User: The target is poly(3-hydroxybutyrate) depolymerase from Craterilacuibacter.

Target sequence: MNEILVIRRHSLSRADAKQAAEAIAQALADEHALAYEWVDELVLHFMRSGVNGSLLLDEGQVTVRVRLGWLLIPFKSALEDAIHDYFDQHFSEH

Starting antibody Fv, numbered sequentially along each chain: VH: EVKLEESGGGLVQPGGSMKLSCAASGFTFSDSFMNWVRQSPEKGLEWVAEILDKFVSNAIYYAESVKERFTILRDDSKSSVYLQMNSLRAEDTGIYYCSRIEPLGEGTDDDVEIVWGAGTTVTVSS VL: DIQMTQSPTSLSASVGETVTITCRTSENVGSLLTWYQQKQGKSPQVLVYNTDILEDGVPSRFSGSGSGTQYSLKINSLQPEDFGTYYCQHFYSYPRTFGGGTKLEIK

Predicted starting complex, target first:
């Protein structure tokens, strides 16, 4: 409802997938001021008031989950589309 | 200690232009949604415009009554928001308030903080 | 645009009485509704946000309730300082529409 869930499968190595995932997180930081930090080798947490978000590296799969505070709900679709575009850009070349 | 101080109001003729300013202090301005709200005896409180923060690409929204005549702008380096008003009409007369909305909570709480300035008066009269 | 209809438009009540002001919305606003008090010559002050959450420093005689398209502000045991005009505003969508106001006069 107020949650964005993007799941992408891939054939990249763990190291290459991590590098691509961090490129997505960096793009979000640069373009949307959405800070991030790795909480362990597989989980990245997004940090900002009104947003609870994470990125999870699984075997052959990357999951981004973002919950939005109610003032940000009107922007859910646009942000979800941007996340899909970042995935397309960074996983399109493997 | 959060403060919003509007300025720039006054008397202007119909068809004229005016720029309002709102200087902010006491909070992280770059994380704030900034608003202009006006008040007149005939219409009461009327939301005018909002400019959001970089998280949502500084999205801007206007009330239909002011669209294409008013421009909201923010300057994070000066902790300020502005309202450029062009093609002013008598119905634009009122007290213009700057207000700040900050979404609070970490994605699970539906919470906000709302602060208003004291207002600046705009009179559009021949 | 979501239409916001406050009732009553004006209200007279005695100190010590309990009053209820209502705000009806043309669409479900998801409980994203704020109540303001405005005293003459001052900017609006938040009383209640998100339907029923009392702003810090607001006396507990104020309370909000509602859901969907109907919302209420209740003032128990009216005090002389409660006179003024009360407004509702939604934050569900754009424009962020206000109600027309309720003028409360104490007698």
């Amino acid at each position: 409802m107020n949650e964005i869930l993007v799941i992408r499968r891939h054939s990249l190595s763990r190291a290459d997938a991590k590098q691509a995932a961090e490129a997505i997180a960096q793009a979000l930081a640069d373009e949307h001021a959405l800070a991030y930090e790795w909480v362990d080798e597989l989980v990245l947490h997004f940090m900002r008031s009104g947003v609870n978000g994470s990125l999870l590296l699984d075997e052959g799969q990357v999951t981004v989950r973002v919950r939005l505070g109610w003032l940000l709900i009107p922007f859910k679709s646009a942000l979800e589309d941007a996340i899909h575009d970042y995935f397309d850009q960074h996983f399109s070349e493997h | 200690e959060v403060k919003l101080e509007e300025s720039g109001g006054g008397l202007v003729q119909p068809g004229g232009s005016m720029k309002l300013s709102c200087a902010a202090s006491g909070f992280t301005f770059s994380d704030s949604f900034m608003n202009w709200v006006r008040q007149s005896p005939e219409k009461g409180l009327e939301w005018v415009a909002e400019i959001l923060d970089k998280f949502v690409s500084n999205a801007i929204y206007y009330a239909e009554s002011v669209k294409e005549r008013f421009t909201i702008l923010r300057d994070d380096s000066k902790s300020s928001v502005y309202l450029q008003m062009n093609s002013l009409r008598a119905e634009d007369t009122g007290i213009y308030y700057c207000s700040r909305i900050e979404p609070l909570g970490e994605g699970t709480d539906d919470d906000v903080e709302i602060v208003w300035g004291a207002g600046t008066t705009v009179t559009v009269s021949s | 645009d979501i239409q916001m209809t406050q009732s009553p438009t004006s209200l007279s009540a005695s100190v010590g009485e309990t009053v209820t002001i209502t705000c009806r919305t043309s669409e479900n606003v998801g409980s994203l509704l704020t109540w303001y008090q405005q005293k003459q010559g001052k900017s609006p002050q938040v009383l209640v946000y998100n339907t029923d959450i009392l702003e810090d420093g607001v006396p507990s005689r104020f309370s909000g309730s509602g859901s969907g398209t109907q919302y209420s502000l209740k003032i128990n045991s009216l005090q002389p300082e409660d006179f003024g005009t009360y407004y509702c505003q939604h934050f569900y969508s754009y424009p962020r529409t206000f109600g027309g106001g309720t003028k409360l006069e104490i007698k």

Model: Every structure and outcome here is a prediction, and none rests on measured binding.

User: Is the heavy F33W variant a weaker or stronger partner for the target?

Model: Stronger, the predictions suggest. In CDR-H1, heavy F33 rests against L71 and L72 of a target helix. Tryptophan keeps both and also reaches F75, so its larger ring probably covers more of this hydrophobic patch. The heavy D31 backbone also gains a hydrogen bond to target R48. This design becomes the parent sequence.

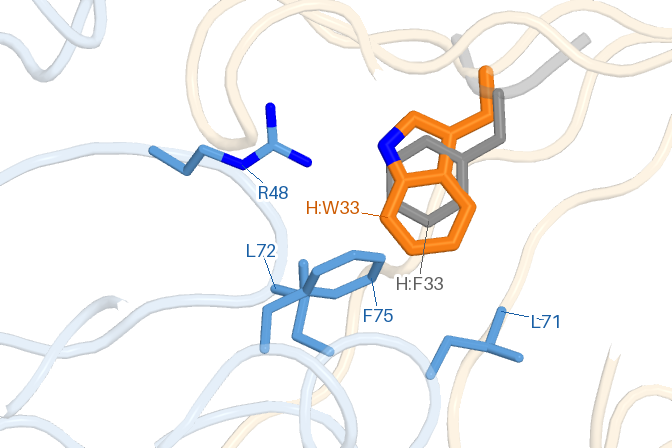
Heavy F33W near target R48, L71, L72 and F75, with the old side chain gray, the new one orange and target residues blue. These views use one predicted model apiece and draw its polar contacts as dashes; the text goes by what most predictions agree on, which may be fewer bonds.

User: How does heavy K54D with heavy G105S stack up against the parent sequence?

Model: Behind it in predicted binding. Heavy K54, in CDR-H2, hydrogen-bonds to the target's D30 backbone and lies along E31, H32 and A33. Aspartate, shorter and less suited to that acidic stretch, forms a salt bridge with target R48 instead. In CDR-H3, heavy S105 loses the glycine's backbone bond to target G69. The pose shifts, and heavy F55 loses its backbone pairing with target H32. Either substitution could be responsible, and neither is kept.

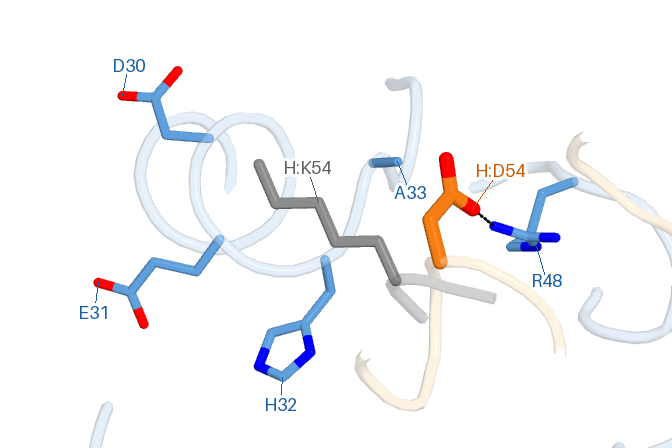
Heavy K54D with target D30, E31, H32, A33 and R48.

User: Does heavy P103L with light Y92W weaken binding?

Model: No, predicted binding looks unaffected. At heavy 103 in CDR-H3, leucine keeps proline's contacts with target L71 and L72, while its backbone bonds to S49 instead of G50. Light Y92, in CDR-L3, has no steady contact, and tryptophan only grazes target I73 and P74. Gains and losses elsewhere may cancel, and the parent sequence stays.

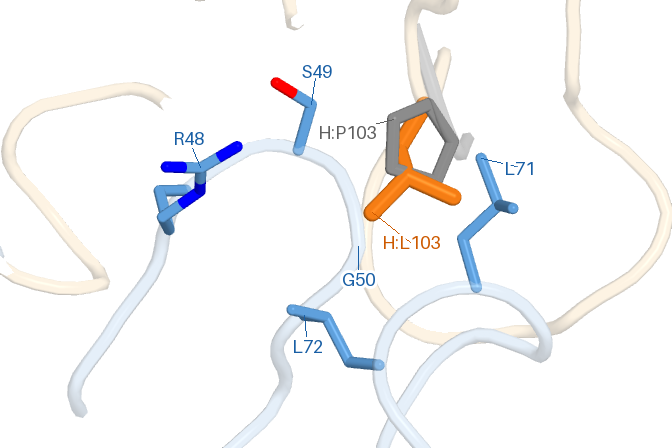
Heavy P103L with target S49, G50, L71 and L72.

User: If the parent sequence acquired heavy P103L and heavy E106K, which way would binding move?

Model: Probably nowhere; the prediction stays flat. Heavy L103 again bonds to target S49 and touches L71 and L72. Heavy E106, in CDR-H3, lies against target N52 and R67, whereas lysine leaves them and merely brushes M47. That suggests the glutamate's contacts are dispensable, unless the leucine offsets their loss. Neither substitution is adopted.

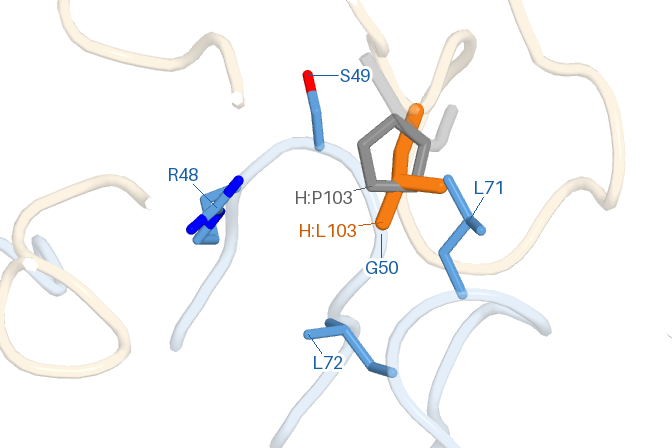
Heavy P103L beside target R48, S49, G50, L71 and L72.

User: Do heavy D53G and heavy S57N make a weaker or stronger partner?

Model: Weaker, by prediction, so both are dropped. Glycine removes the salt bridge from heavy D53 to target R48 and may loosen CDR-H2. Heavy S57 only skims target H32, and asparagine does little more at E31 and H32. The lost charge pair is the likelier cause, though the substitutions are not separated.

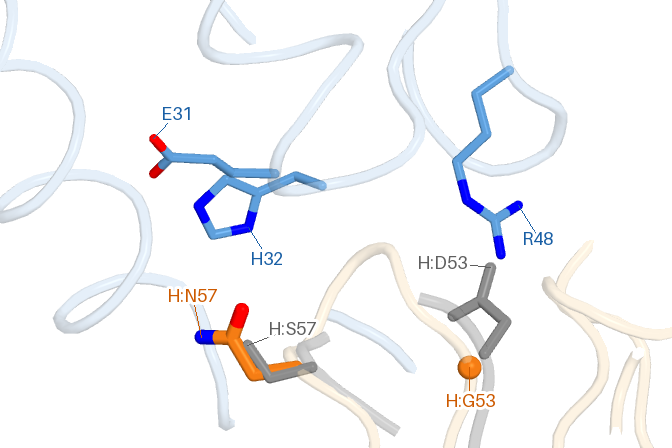
Heavy D53G and S57N with target E31, H32 and R48.

User: How does heavy D31N with heavy F55R compare with the parent sequence?

Model: Far behind it in predicted binding, with no reliable placement on the target. Heavy F55, in CDR-H2, sits among target L34, R48, V51, L72 and L79 while its backbone bonds to H32. Arginine would put a positive charge in that largely hydrophobic pocket, beside another arginine. Heavy D31 bonds to target R48 through its backbone, which asparagine could also do. I therefore suspect F55R, without proof. Both are discarded.

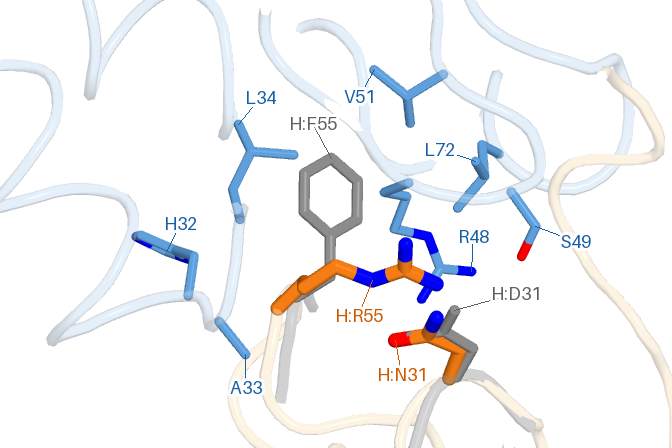
Heavy F55R and D31N laid onto the parent's pose, near target H32, L34, R48, S49, V51 and L72.

User: Does heavy V56L weaken binding?

Model: No, it is predicted to strengthen it. Both residues touch target F75 from CDR-H2, and the longer leucine may fit that ring better. Elsewhere, light L32 gains target P74 and light Y49 gains W70, while heavy E106 leaves N52 and R67 and heavy P103 leaves L72. V56L joins F33W in the parent sequence.

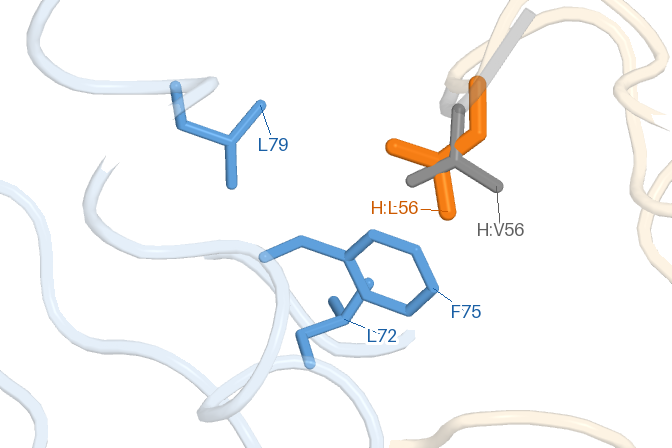
Heavy V56L with target L72, F75 and L79.

User: Suppose the parent sequence takes heavy L56I. Where does binding go?

Model: Downward, in the prediction, so leucine stays. Isoleucine keeps target F75 and adds L72, and CDR-H3 gains hydrogen bonds, so the contacts do not explain the decline. Isoleucine and valine both branch next to the backbone, which may suit this position less well.

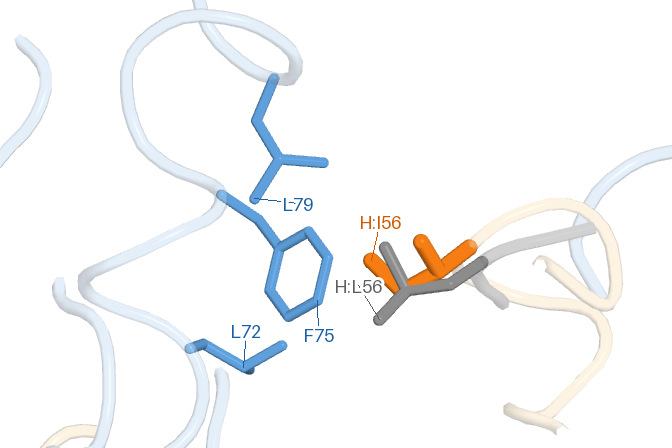
Heavy L56I with target L72, F75 and L79.

User: Is heavy T108V a weaker or stronger partner?

Model: Apparently neither, as modelled. Neither threonine nor valine at this CDR-H3 position touches the target steadily, so replacing a hydroxyl with a methyl probably matters little. The parent sequence is unchanged.

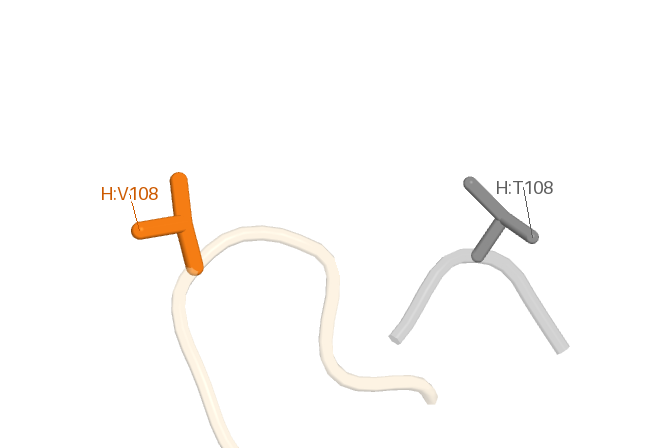
Heavy T108V, with the old binder laid onto the new pose and no target residue close enough to draw.

User: Where does light L32V stand against the parent sequence?

Model: Behind it in predicted binding. Light L32, in CDR-L1, spans target W70 and P74. Valine keeps W70 but seems too short to reach P74, and it is not retained.

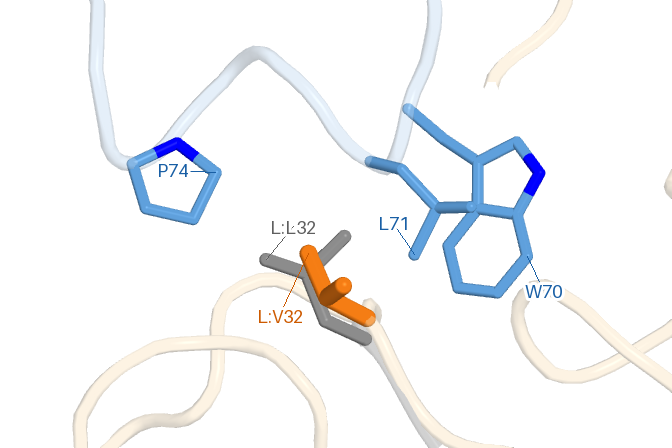
Light L32V with target W70, L71 and P74.

User: Does heavy L56Y with heavy L104V weaken binding?

Model: Yes, greatly, according to the prediction, which finds no dependable pose. Tyrosine may be too bulky for the space heavy L56 occupies against target F75. Heavy L104 only brushes target S49, G50 and G69, but valine could alter the shape of CDR-H3. The blame cannot be assigned, and both leucines stay.

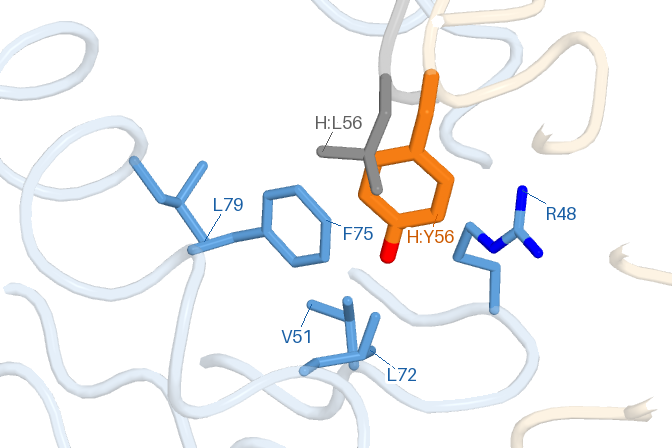
Heavy L56Y with target R48, V51, L72, F75 and L79.

User: With light L32A in the parent sequence, which way would binding move?

Model: Downward, the modelling suggests. Like valine, alanine touches target W70 but loses P74, which supports the idea that this position needs leucine's reach. Leucine remains.

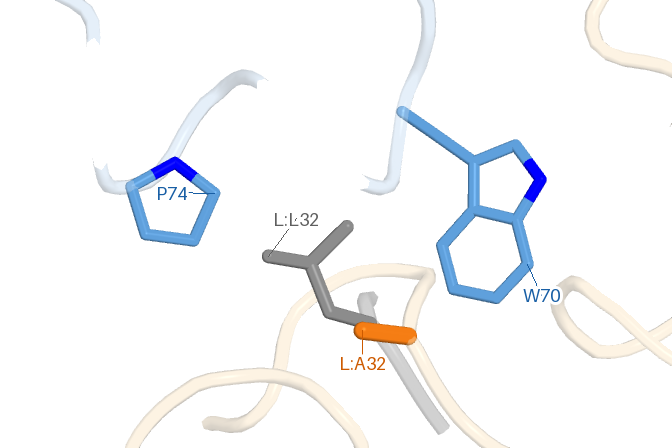
Light L32A with target W70 and P74.

User: Does light F91Y give a weaker or stronger partner?

Model: Neither, it appears from the prediction. In CDR-L3, both rings lie against target W70 and L71, and the added hydroxyl finds no hydrogen bond to the target. The parent sequence keeps phenylalanine.

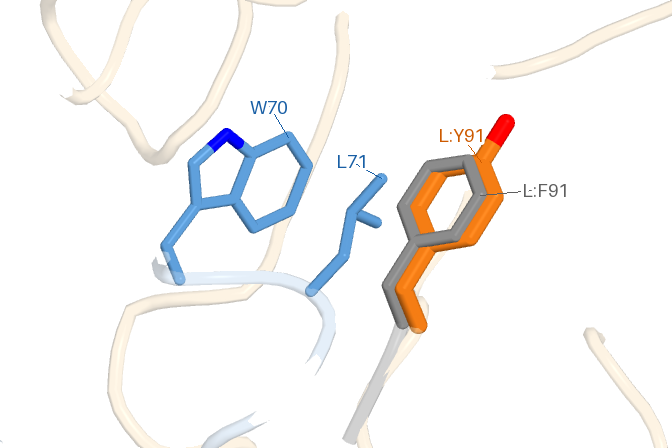
Light F91Y with target W70 and L71.

User: How does heavy P103L with light Y92W stack up against the current parent sequence?

Model: Ahead of it in predicted binding. Heavy P103 here touches target L71 and pairs with the G50 backbone. Leucine bonds to S49 instead and rests on S49, L71 and L72. Light Y92 only grazes target P74, whereas tryptophan settles against it. The same pair was neutral before heavy V56L, so its benefit seems to depend on that background. Both enter the parent sequence, with neither credited alone.

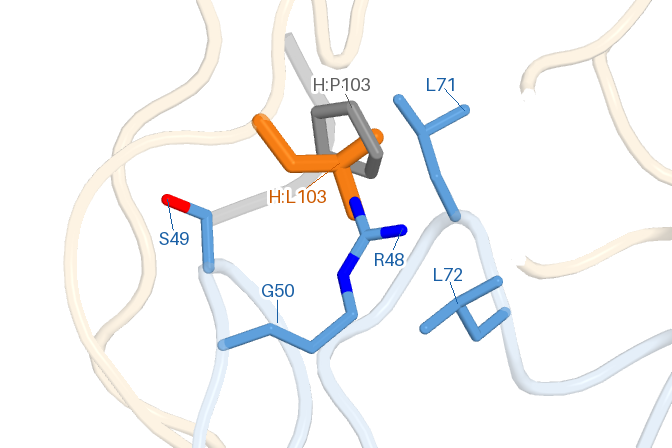
Heavy P103L among target R48, S49, G50, L71 and L72.

User: Does heavy D31E weaken binding?

Model: No, computed binding is about the same. Either acid in this CDR-H1 position only skims target R48 and S49, and the longer glutamate forms no salt bridge. Aspartate stays.

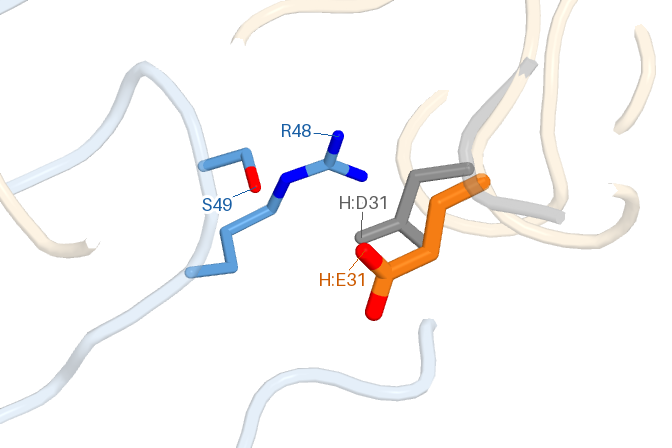
Heavy D31E with target R48 and S49.

User: If the parent sequence acquired light L32Y and light F91Y, where would binding move?

Model: Downward, by prediction. Light Y32 keeps leucine's contacts with target W70 and P74 and adds a hydrogen bond to the W70 backbone. However, light Y91 loses the phenylalanine's hold on W70 and L71, and heavy L103 leaves L72. F91Y alone was neutral in an earlier parent, so the bulkier Y32 may be crowding it out. Neither is kept.

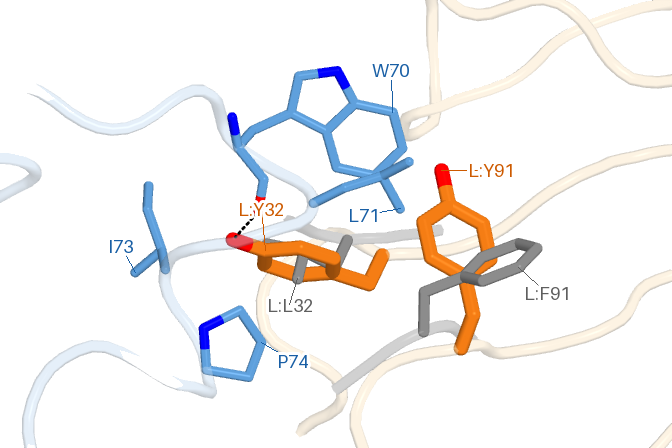
Light L32Y and F91Y with target W70, L71, I73 and P74.

User: Which design is best overall, and what does this target want?

Model: The best carries heavy F33W, V56L and P103L with light Y92W. It has a confidently modelled interface and is predicted to bind far better than the starting antibody.

Its sequence: VH: EVKLEESGGGLVQPGGSMKLSCAASGFTFSDSWMNWVRQSPEKGLEWVAEILDKFLSNAIYYAESVKERFTILRDDSKSSVYLQMNSLRAEDTGIYYCSRIELLGEGTDDDVEIVWGAGTTVTVSS VL: DIQMTQSPTSLSASVGETVTITCRTSENVGSLLTWYQQKQGKSPQVLVYNTDILEDGVPSRFSGSGSGTQYSLKINSLQPEDFGTYYCQHFWSYPRTFGGGTKLEIK

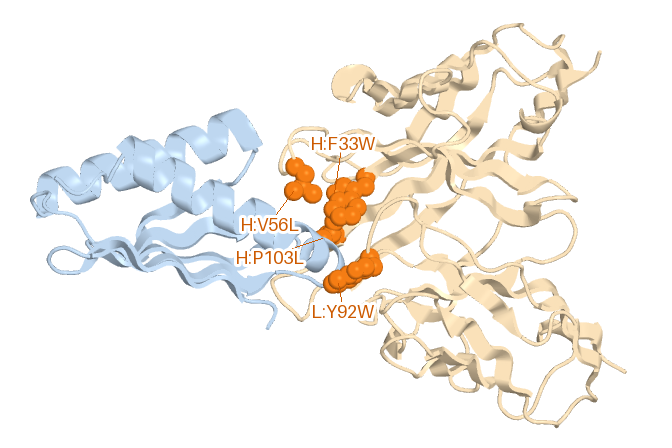
The final complex, with the target pale blue, the binder pale orange and side chains that differ from the start as orange spheres.

The predictions favor well-fitted hydrophobic cover of the target helix from W70 to F75. Heavy W33 and L56 meet L72 and F75, heavy L103 meets L71 and L72, and light L32 spans W70 and P74. Light W92 adds to the cover of P74, while an aromatic ring at light 91 and heavy V112 lie on W70 and L71.

They also favor leaving the neighboring CDR-H2 residues intact, although these were changed only in paired substitutions: heavy D53 for its salt bridge to target R48, K54 along the target's D30 to A33, and F55 in the pocket lined by L34, V51, L72 and L79. Heavy 31 and 108 tolerate conservative changes without predicted gain.

The predictions argue against shortening light L32 or placing valine or isoleucine at heavy 56. More tentatively, they disfavor tyrosine at either position, a charge at heavy 55, and removing or reversing the charges at heavy 53 and 54. Extra contacts alone do not reliably improve predicted binding; the side chain's shape has to suit its site.